# Mutating a minibinder against a bacterial SgcJ/EcaC family oxidoreductase

Target, an SgcJ/EcaC family oxidoreductase: MKLRRNFAAAIFVILHGTSIGVAAQEFAAEMEAENSRWLAVYNSRDAQAFGPMYTPDAVLVPQGGEPIKGRTAIVQFWFKMLKNEFLKPTLEIVDLHQEGRLAYQTCRWTVLKPREGSSVKHLSGNTLRIFERQRDGRWLIKVQMSNTD

Starting binder: DKDDDIIEVIVEDKDGKEIKLTVDLNKNFKPEVEGEDEYYFYFVKRKKNGDAKISLIGIKKKDGKIIINFYTITIKNGKVTVKTLTKEFDDED

Here is the predicted structure of the unmutated complex.
């Protein structure tokens, strides 16, 4: 059995040892704000509004599917996904790490799927997002990979 | 028991280097690490007949660059196929 190393944990320790408590809090707040913006776009049901949240060369990997390459193709993916009757999405950050101008986060996502008879089904899964910091200081999604439980 | 759900996958990076990974078909977000500056994330979608699709992302730092490899691994009727995509960008200090 090979031992696993958590690359993000190593980075977090190094950052922590250089008076990084304030910087780490600011980074976590930035990622929470980014998730809130992403959810607001999802809830707007406007797939075009996803475009600016991704880098032009971003890659989205659906569960067990082929990578979807580029901002334009990703917007088309969201056009299709928004046709689903998934409501009230949530994102809960599980792991959060920054390395220079890259960062990644893992989240638990949830949605509600309406069913006949007024019931709802809770769906959940995981998502990985890798962000690239832009020259203006914004974080844009470079990679997104998701699954369903 | 669980040994039947643990497979070894050999993938090739853009330089032709073979990378051997142990994948647990019942896990997600828990990849094996193959070195100090390399780590992997994977998601598995399984069917009851033993078929599976694995989305695997490998990230490494080398020579001032960050290299992200995307592997789509399909297990169908006991046969494994792998498709790859590689992205690079400069690591900024």
């Amino acid at each position: 059995m090979k031992l696993r190393r958590n690359f993000a944990a190593a980075i977090f320790v190094i950052l922590h040892g250089t008076s990084i408590g304030v910087a780490a809090q600011e980074f976590a707040a930035e990622m929470e704000a980014e998730n809130s913006r992403w959810l607001a776009v999802y809830n707007s049901r406007d797939a075009q509004a996803f475009g600016p949240m991704y880098t032009p060369d971003a890659v989205l990997v659906p569960q067990g599917g082929e990578p979807i390459k580029g901002r334009t193709a990703i917007v088309q993916f969201w056009f299709k996904m928004l046709k689903n009757e998934f409501l009230k999405p949530t994102l809960e950050i599980v792991d959060l790490h920054q390395e220079g101008r890259l960062a990644y986060q893992t989240c638990r996502w949830t949605v509600l799927k309406p069913r006949e008879g007024s019931s709802v089904k809770h769906l959940s899964g995981n998502t990985l997002r890798i962000f690239e910091r832009q020259r203006d200081g914004r974080w844009l999604i470079k990679v997104q990979m998701s699954n369903t439980d | 028991d669980k040994d039947d759900d643990i497979i070894e996958v050999i993938v090739e990076d853009k330089d032709g280097k073979e990378i051997k990974l142990t994948v647990d078909l019942n896990k997600n977000f828990k990849p094996e690490v193959e070195g100090e500056d390399e780590y992997y994330f994977y998601f598995v979608k399984r069917k009851k007949n033993g078929d599976a699709k694995i989305s695997l992302i490998g990230i490494k730092k080398k020579d001032g660059k960050i290299i992200i490899n995307f592997y789509t691994i399909t297990i169908k009727n006991g046969k494994v196929t792998v498709k790859t995509l590689t992205k690079e960008f400069d690591d900024e200090d």

All structures and binding outcomes here are computed, not measured.

## 1. Positions 41 and 92

Does leucine in place of both Phe41 and Glu92 hurt the binder's predicted binding?

Result: Yes, severely, so the starting design remains the current lead. Binder Phe41 rests against target Tyr104 and Leu128, while Glu92 only grazes target Arg101. The mutant cannot be placed reliably. Losing the ring is a plausible but unproven cause.

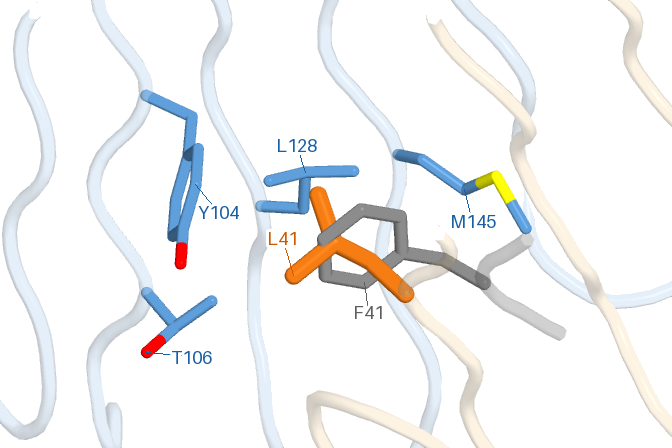
Leucine (orange, new) in place of binder Phe41 (gray, old), with target Tyr104 and Leu128 (blue). Throughout, dashed lines are the polar contacts of just the one model drawn; only those that persist from model to model count as bonds in the text.

## 2. Positions 32 and 57

With leucine in place of Glu32 and alanine in place of Ile57, is binding tighter, looser or the same?

Result: Predicted looser; the lead stays. Binder Ala57 still meets target Met145, but the pose moves and binder Asn28 loses its hydrogen bond to target Asn147. Position 32 has little contact to lose, suggesting that alanine underfills the interface.

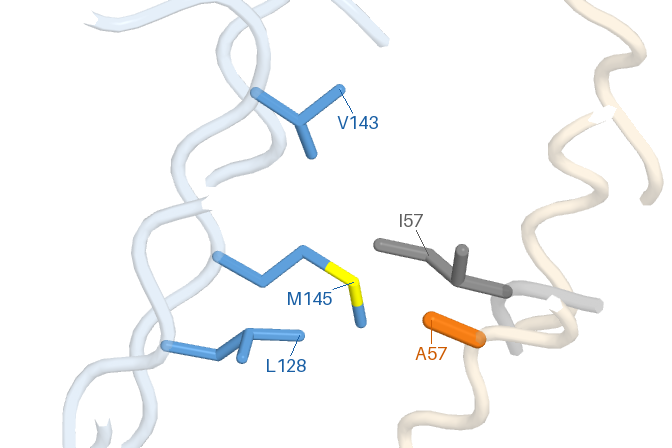
Alanine in place of Ile57, with target Leu128, Val143 and Met145.

## 3. Positions 32 and 57

With asparagine in place of Glu32 and tryptophan in place of Ile57, does the binder attach better?

Result: No, it is predicted to attach far less well, and the lead stands. No dependable pose emerges. Tryptophan may be too bulky where isoleucine meets target Met145, although position 32 changes too.

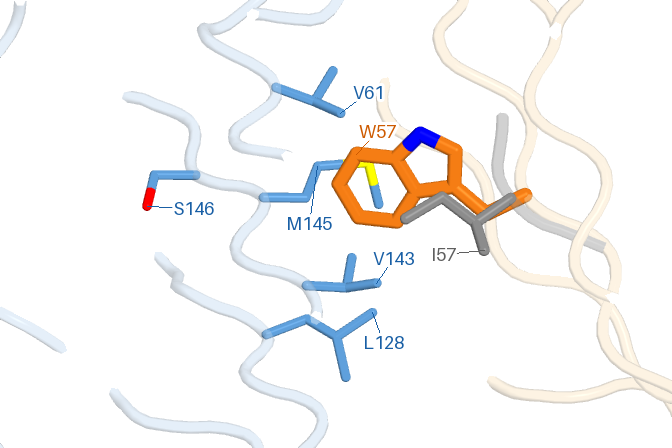
Tryptophan in place of Ile57, overlaid on the earlier pose, with target Val61, Leu128 and Met145.

## 4. Positions 33 and 36

How do isoleucine in place of Val33 and threonine in place of Glu36 rate for binding?

Result: Neutral, by prediction, and neither is kept. Neither binder position touches the target consistently, before or after.

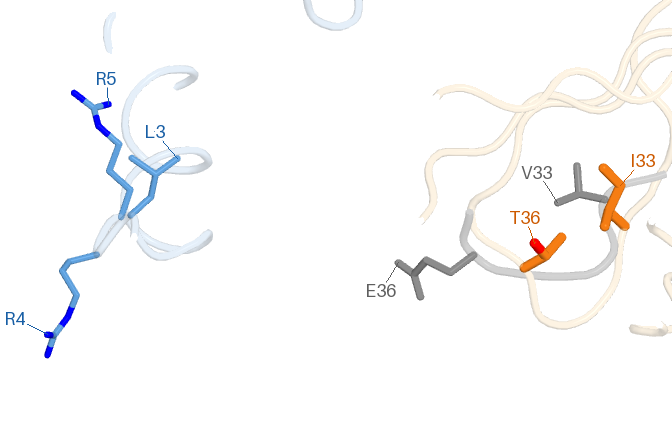
Isoleucine in place of Val33 and threonine in place of Glu36, with target Leu3, Arg4 and Arg5.

## 5. Positions 30 and 90

Does binding suffer with isoleucine in place of Lys30 and histidine in place of Asp90?

Result: No, predicted binding is essentially unchanged; the lead stays. Binder position 30 has no lasting contact, and position 90 bonds to target Arg101 through its backbone, which histidine also supplies. Binder Lys61 loses its salt bridge to target Glu99 without evident net cost.

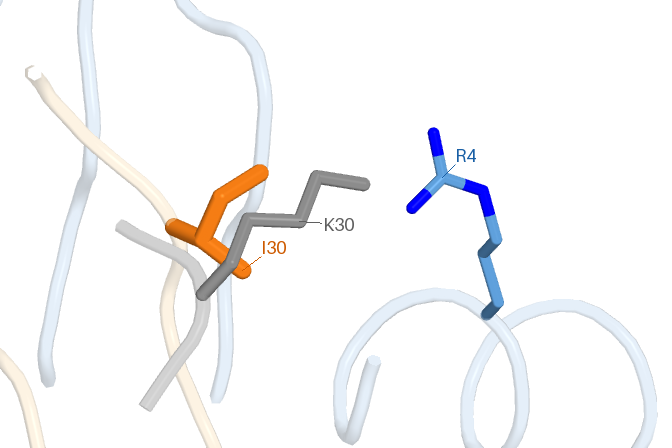
Isoleucine in place of Lys30, with target Arg4.

## 6. Positions 20, 30, 39 and 53

Take aspartate in place of Lys20 and Lys30, methionine in place of Tyr39 and serine in place of Lys53: tighter, looser or the same?

Result: About the same in the model; none is kept. The pose shifts, but binder Met39 lies against target Tyr104 as tyrosine does, suggesting another hydrophobic side chain can serve. Ser53 retains only a faint contact with target Gly64, and neither aspartate engages.

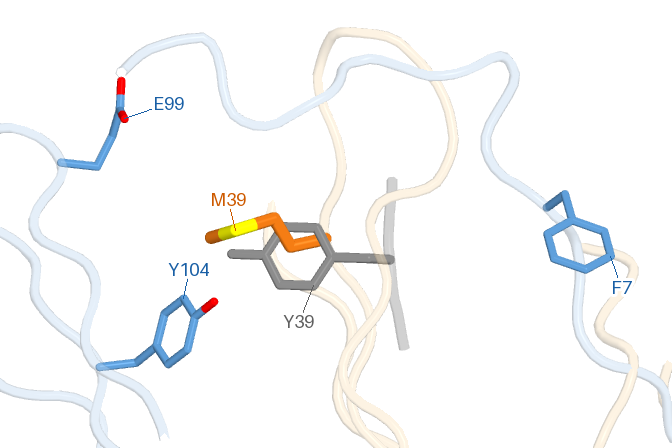
Methionine in place of Tyr39, with target Phe7, Glu99 and Tyr104.

## 7. Positions 43 and 90

Does attachment improve with tyrosine in place of Phe43 and glutamate in place of Asp90?

Result: No, it is predicted to be much as before, so the lead holds. Binder Tyr43 keeps the ring's contacts and adds a hydrogen bond to target Leu128's backbone. However, the binder moves and its Asn28 loses the bond to target Asn147, perhaps cancelling the gain. Glu90 preserves the backbone bond to target Arg101.

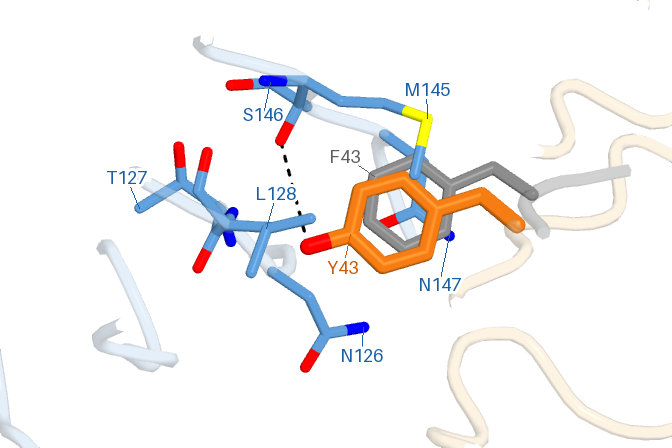
Tyrosine in place of Phe43, with target Asn126, Leu128, Met145 and Asn147.

## 8. Positions 29, 36, 55 and 56

How would you rate threonine in place of Phe29, valine in place of Ser55, and isoleucine in place of Glu36 and Leu56?

Result: Predicted beneficial; this mutant becomes the current lead. In a shifted pose, binder position 29 trades ring packing for backbone hydrogen bonds to target Asn126 and Asn147. Val55 settles against target Val61 and Met145, nonpolar residues that serine only brushes. Either change may help; positions 36 and 56 make no regular contact.

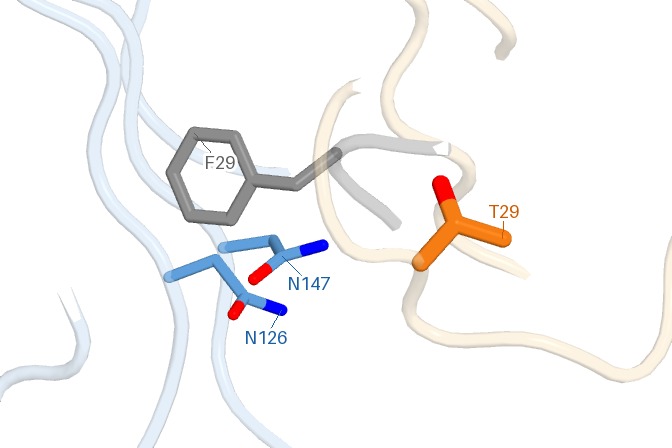
Threonine in place of Phe29, with the earlier binder overlaid on the mutant's pose beside target Asn126 and Asn147.

## 9. Positions 28, 70 and 72

Do lysine in place of Asn28, isoleucine in place of Phe70 and leucine in place of Thr72 hurt binding?

Result: No, they are predicted to help, and all carry forward. Binder Leu72 gains nonpolar packing against target Pro67, as does binder Leu85. Ile70 keeps target Val59 and Val143 but loses Val61, while Lys28 gives up hydrogen bonds to target Gln63 and Thr148. Covering the proline may outweigh these losses.

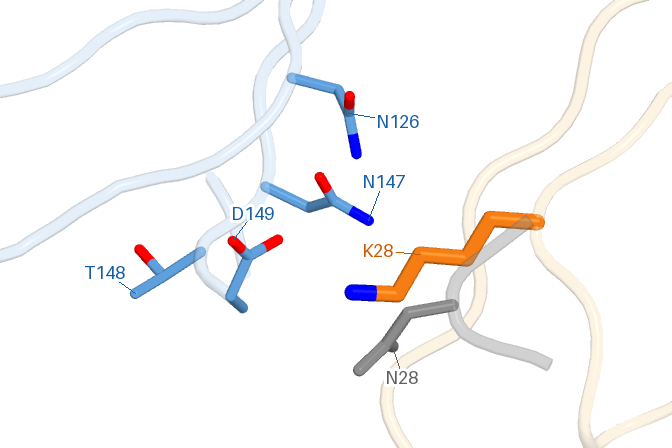
Lysine in place of Asn28, with the earlier binder overlaid on the mutant's pose beside target Asn147, Thr148 and Asp149.

## 10. Positions 31 and 55

What is the verdict on lysine in place of Pro31 and asparagine in place of Val55: tighter, looser or the same?

Result: Tighter, as modelled; both join the lead. Unlike proline, binder Lys31 reaches the target, forming a salt bridge with its Asp95 and a hydrogen bond with its Tyr104. Asn55 leaves target Met145, stays against Val61 and bonds to Pro62's backbone. Both polar side chains find partners, which probably explains the gain.

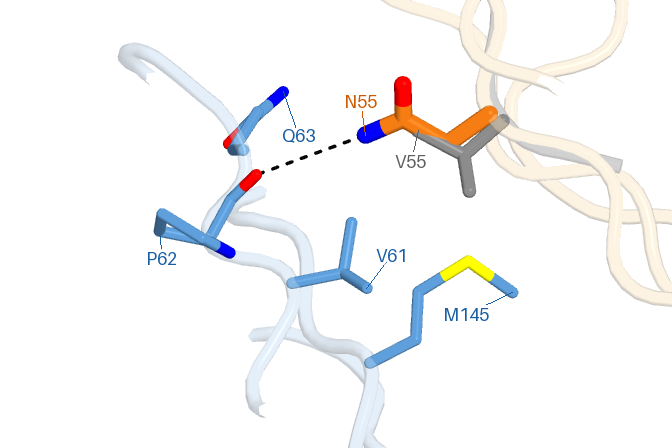
Asparagine in place of Val55, with target Val61, Pro62, Gln63 and Met145.

## 11. Positions 66, 72 and 88

Does the binder attach better with lysine in place of Ile66 and Leu72, and leucine in place of Glu88?

Result: No, predicted attachment is far weaker; the lead stays. Binder Lys66 and Lys72 form salt bridges with target Glu99 and Glu66, respectively, and Leu88 meets target Val59 and Lys142. Yet the pose changes, position 72 leaves target Pro67, and binder Ile59 leaves target Leu102. The charge pairs may not repay the lost hydrophobic packing.

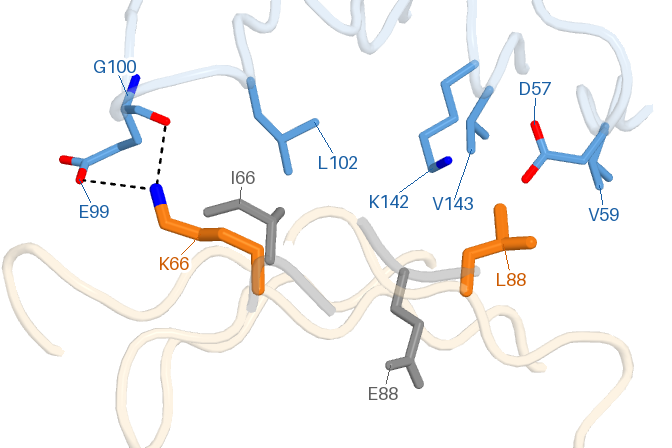
Lysine in place of Ile66 and leucine in place of Glu88, with target Val59, Glu99, Leu102 and Lys142.

## 12. Positions 37, 87, 90 and 92

How do alanine in place of Asp37, asparagine in place of Lys87, tyrosine in place of Asp90 and tryptophan in place of Glu92 rate?

Result: Predicted harmful, so none is kept. Binder Ala37 removes a like charge near target Glu99, Asn87 exchanges target Val59 for Lys142, and Trp92 adds packing around target Arg101. Binder Leu72 slips off target Pro67, but the contacts do not clearly explain the decline.

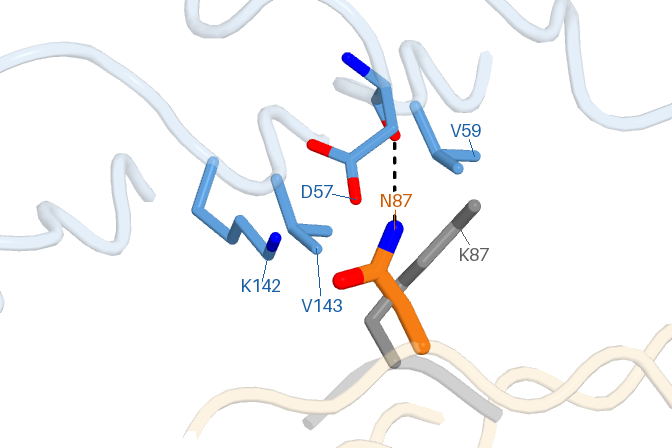
Asparagine in place of Lys87, with target Asp57, Val59 and Lys142.

## 13. Positions 39, 45, 59 and 66

Is binding hurt by aspartate in place of Tyr39, tryptophan in place of Lys45, glutamate in place of Ile59 and methionine in place of Ile66?

Result: Yes, predicted binding suffers greatly; the lead stands. The mutant has no trustworthy pose. In the lead, Tyr39 covers target His97 and Tyr104, and Ile59 covers target Leu102 and Ile130. Burying acids there is probably costly, though the other mutations may contribute.

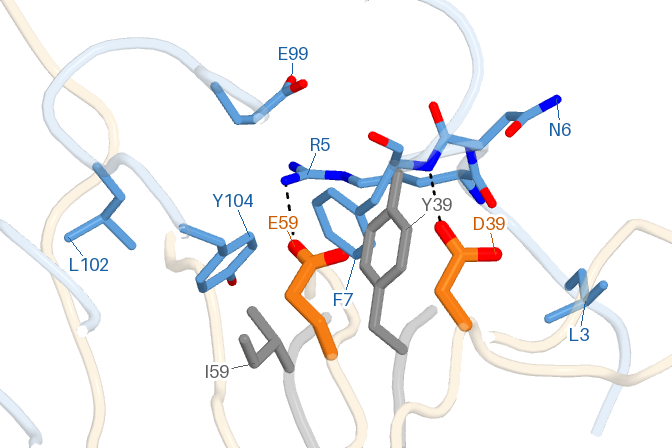
Aspartate in place of Tyr39 and glutamate in place of Ile59, with target Glu99, Leu102 and Tyr104.

## 14. Positions 45 and 92

Is binding tighter, looser or the same with leucine in place of Lys45 and lysine in place of Glu92?

Result: Predicted tighter, making this the current lead. Binder position 45 still leans on target Gln63, and 92 still skims target Arg101. The benefit may be indirect: binder Thr29 gains hydrogen bonds to target Asn126 and Asn147, and binder Lys31 gains packing against target Tyr104.

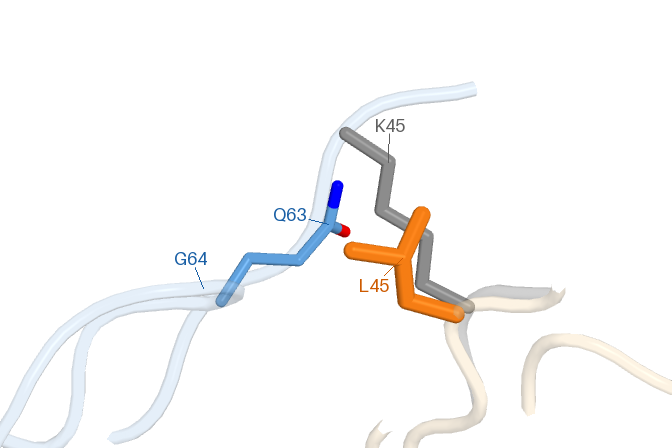
Leucine in place of Lys45, with target Gln63 and Gly64.

## 15. Positions 43 and 89

Does the binder hold on better with leucine in place of Phe43 and methionine in place of Phe89?

Result: No, its predicted hold is far weaker; the lead stays. Binder Leu43 loses target Asn126 and Thr127, Met89 loses target Arg101, and binder Thr29 loses its newly gained hydrogen bonds. Since the tyrosine mutant holds up, position 43 may need a ring's reach, but neither mutation is tested alone.

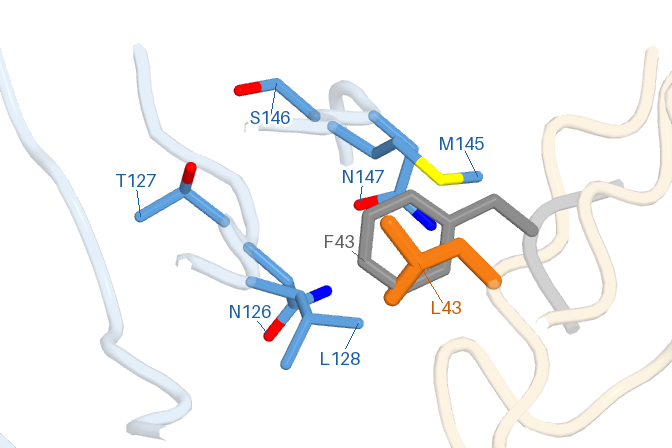
Leucine in place of Phe43, with target Asn126, Thr127, Met145 and Asn147.

## What this target wants

The best design is mutant 14, which combines the mutations of mutants 8, 9, 10 and 14. Its interface is confidently modelled, and its predicted binding is far better than the starting design's.

Final binder: DKDDDIIEVIVEDKDGKEIKLTVDLNKKTKKEVEGIDEYYFYFVLRKKNGDAKINIIGIKKKDGKIIINIYLITIKNGKVTVKTLTKEFDDKD

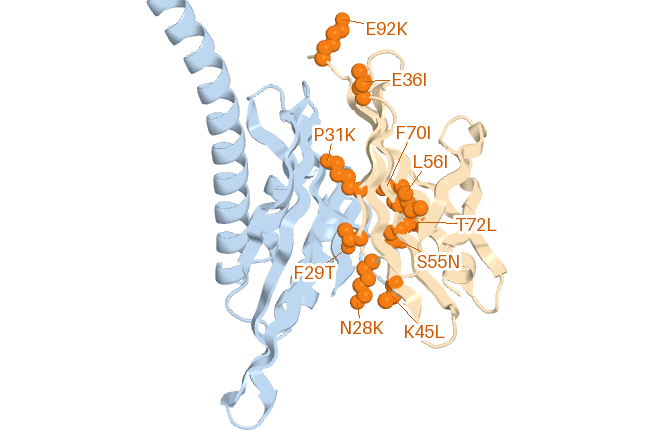
The final complex, with the target pale blue, the binder pale orange and mutated side chains as orange spheres.

The predictions favor a hydrophobic binder face against the target's strands. That means rings at binder positions 41, 43 and perhaps 89, tyrosine or methionine at 39, and isoleucines at 57, 59, 66, 68 and 70, covering target Leu102, Tyr104, Leu128, Ile130, Val143 and Met145. Leucine suits position 72, over target Pro67, and position 45, beside target Gln63.

Around this face they favor polar residues with partners: binder Thr29 with target Asn126 and Asn147, Lys31 with target Asp95, and Asn55 with the target backbone at Pro62.

They disfavor removing the rings at 41 and 43, much smaller or larger residues at 57, and charges at 39, 59, 66 or 72, even when salt bridges form. Because every mutant carries several mutations, these single-position preferences remain inferences.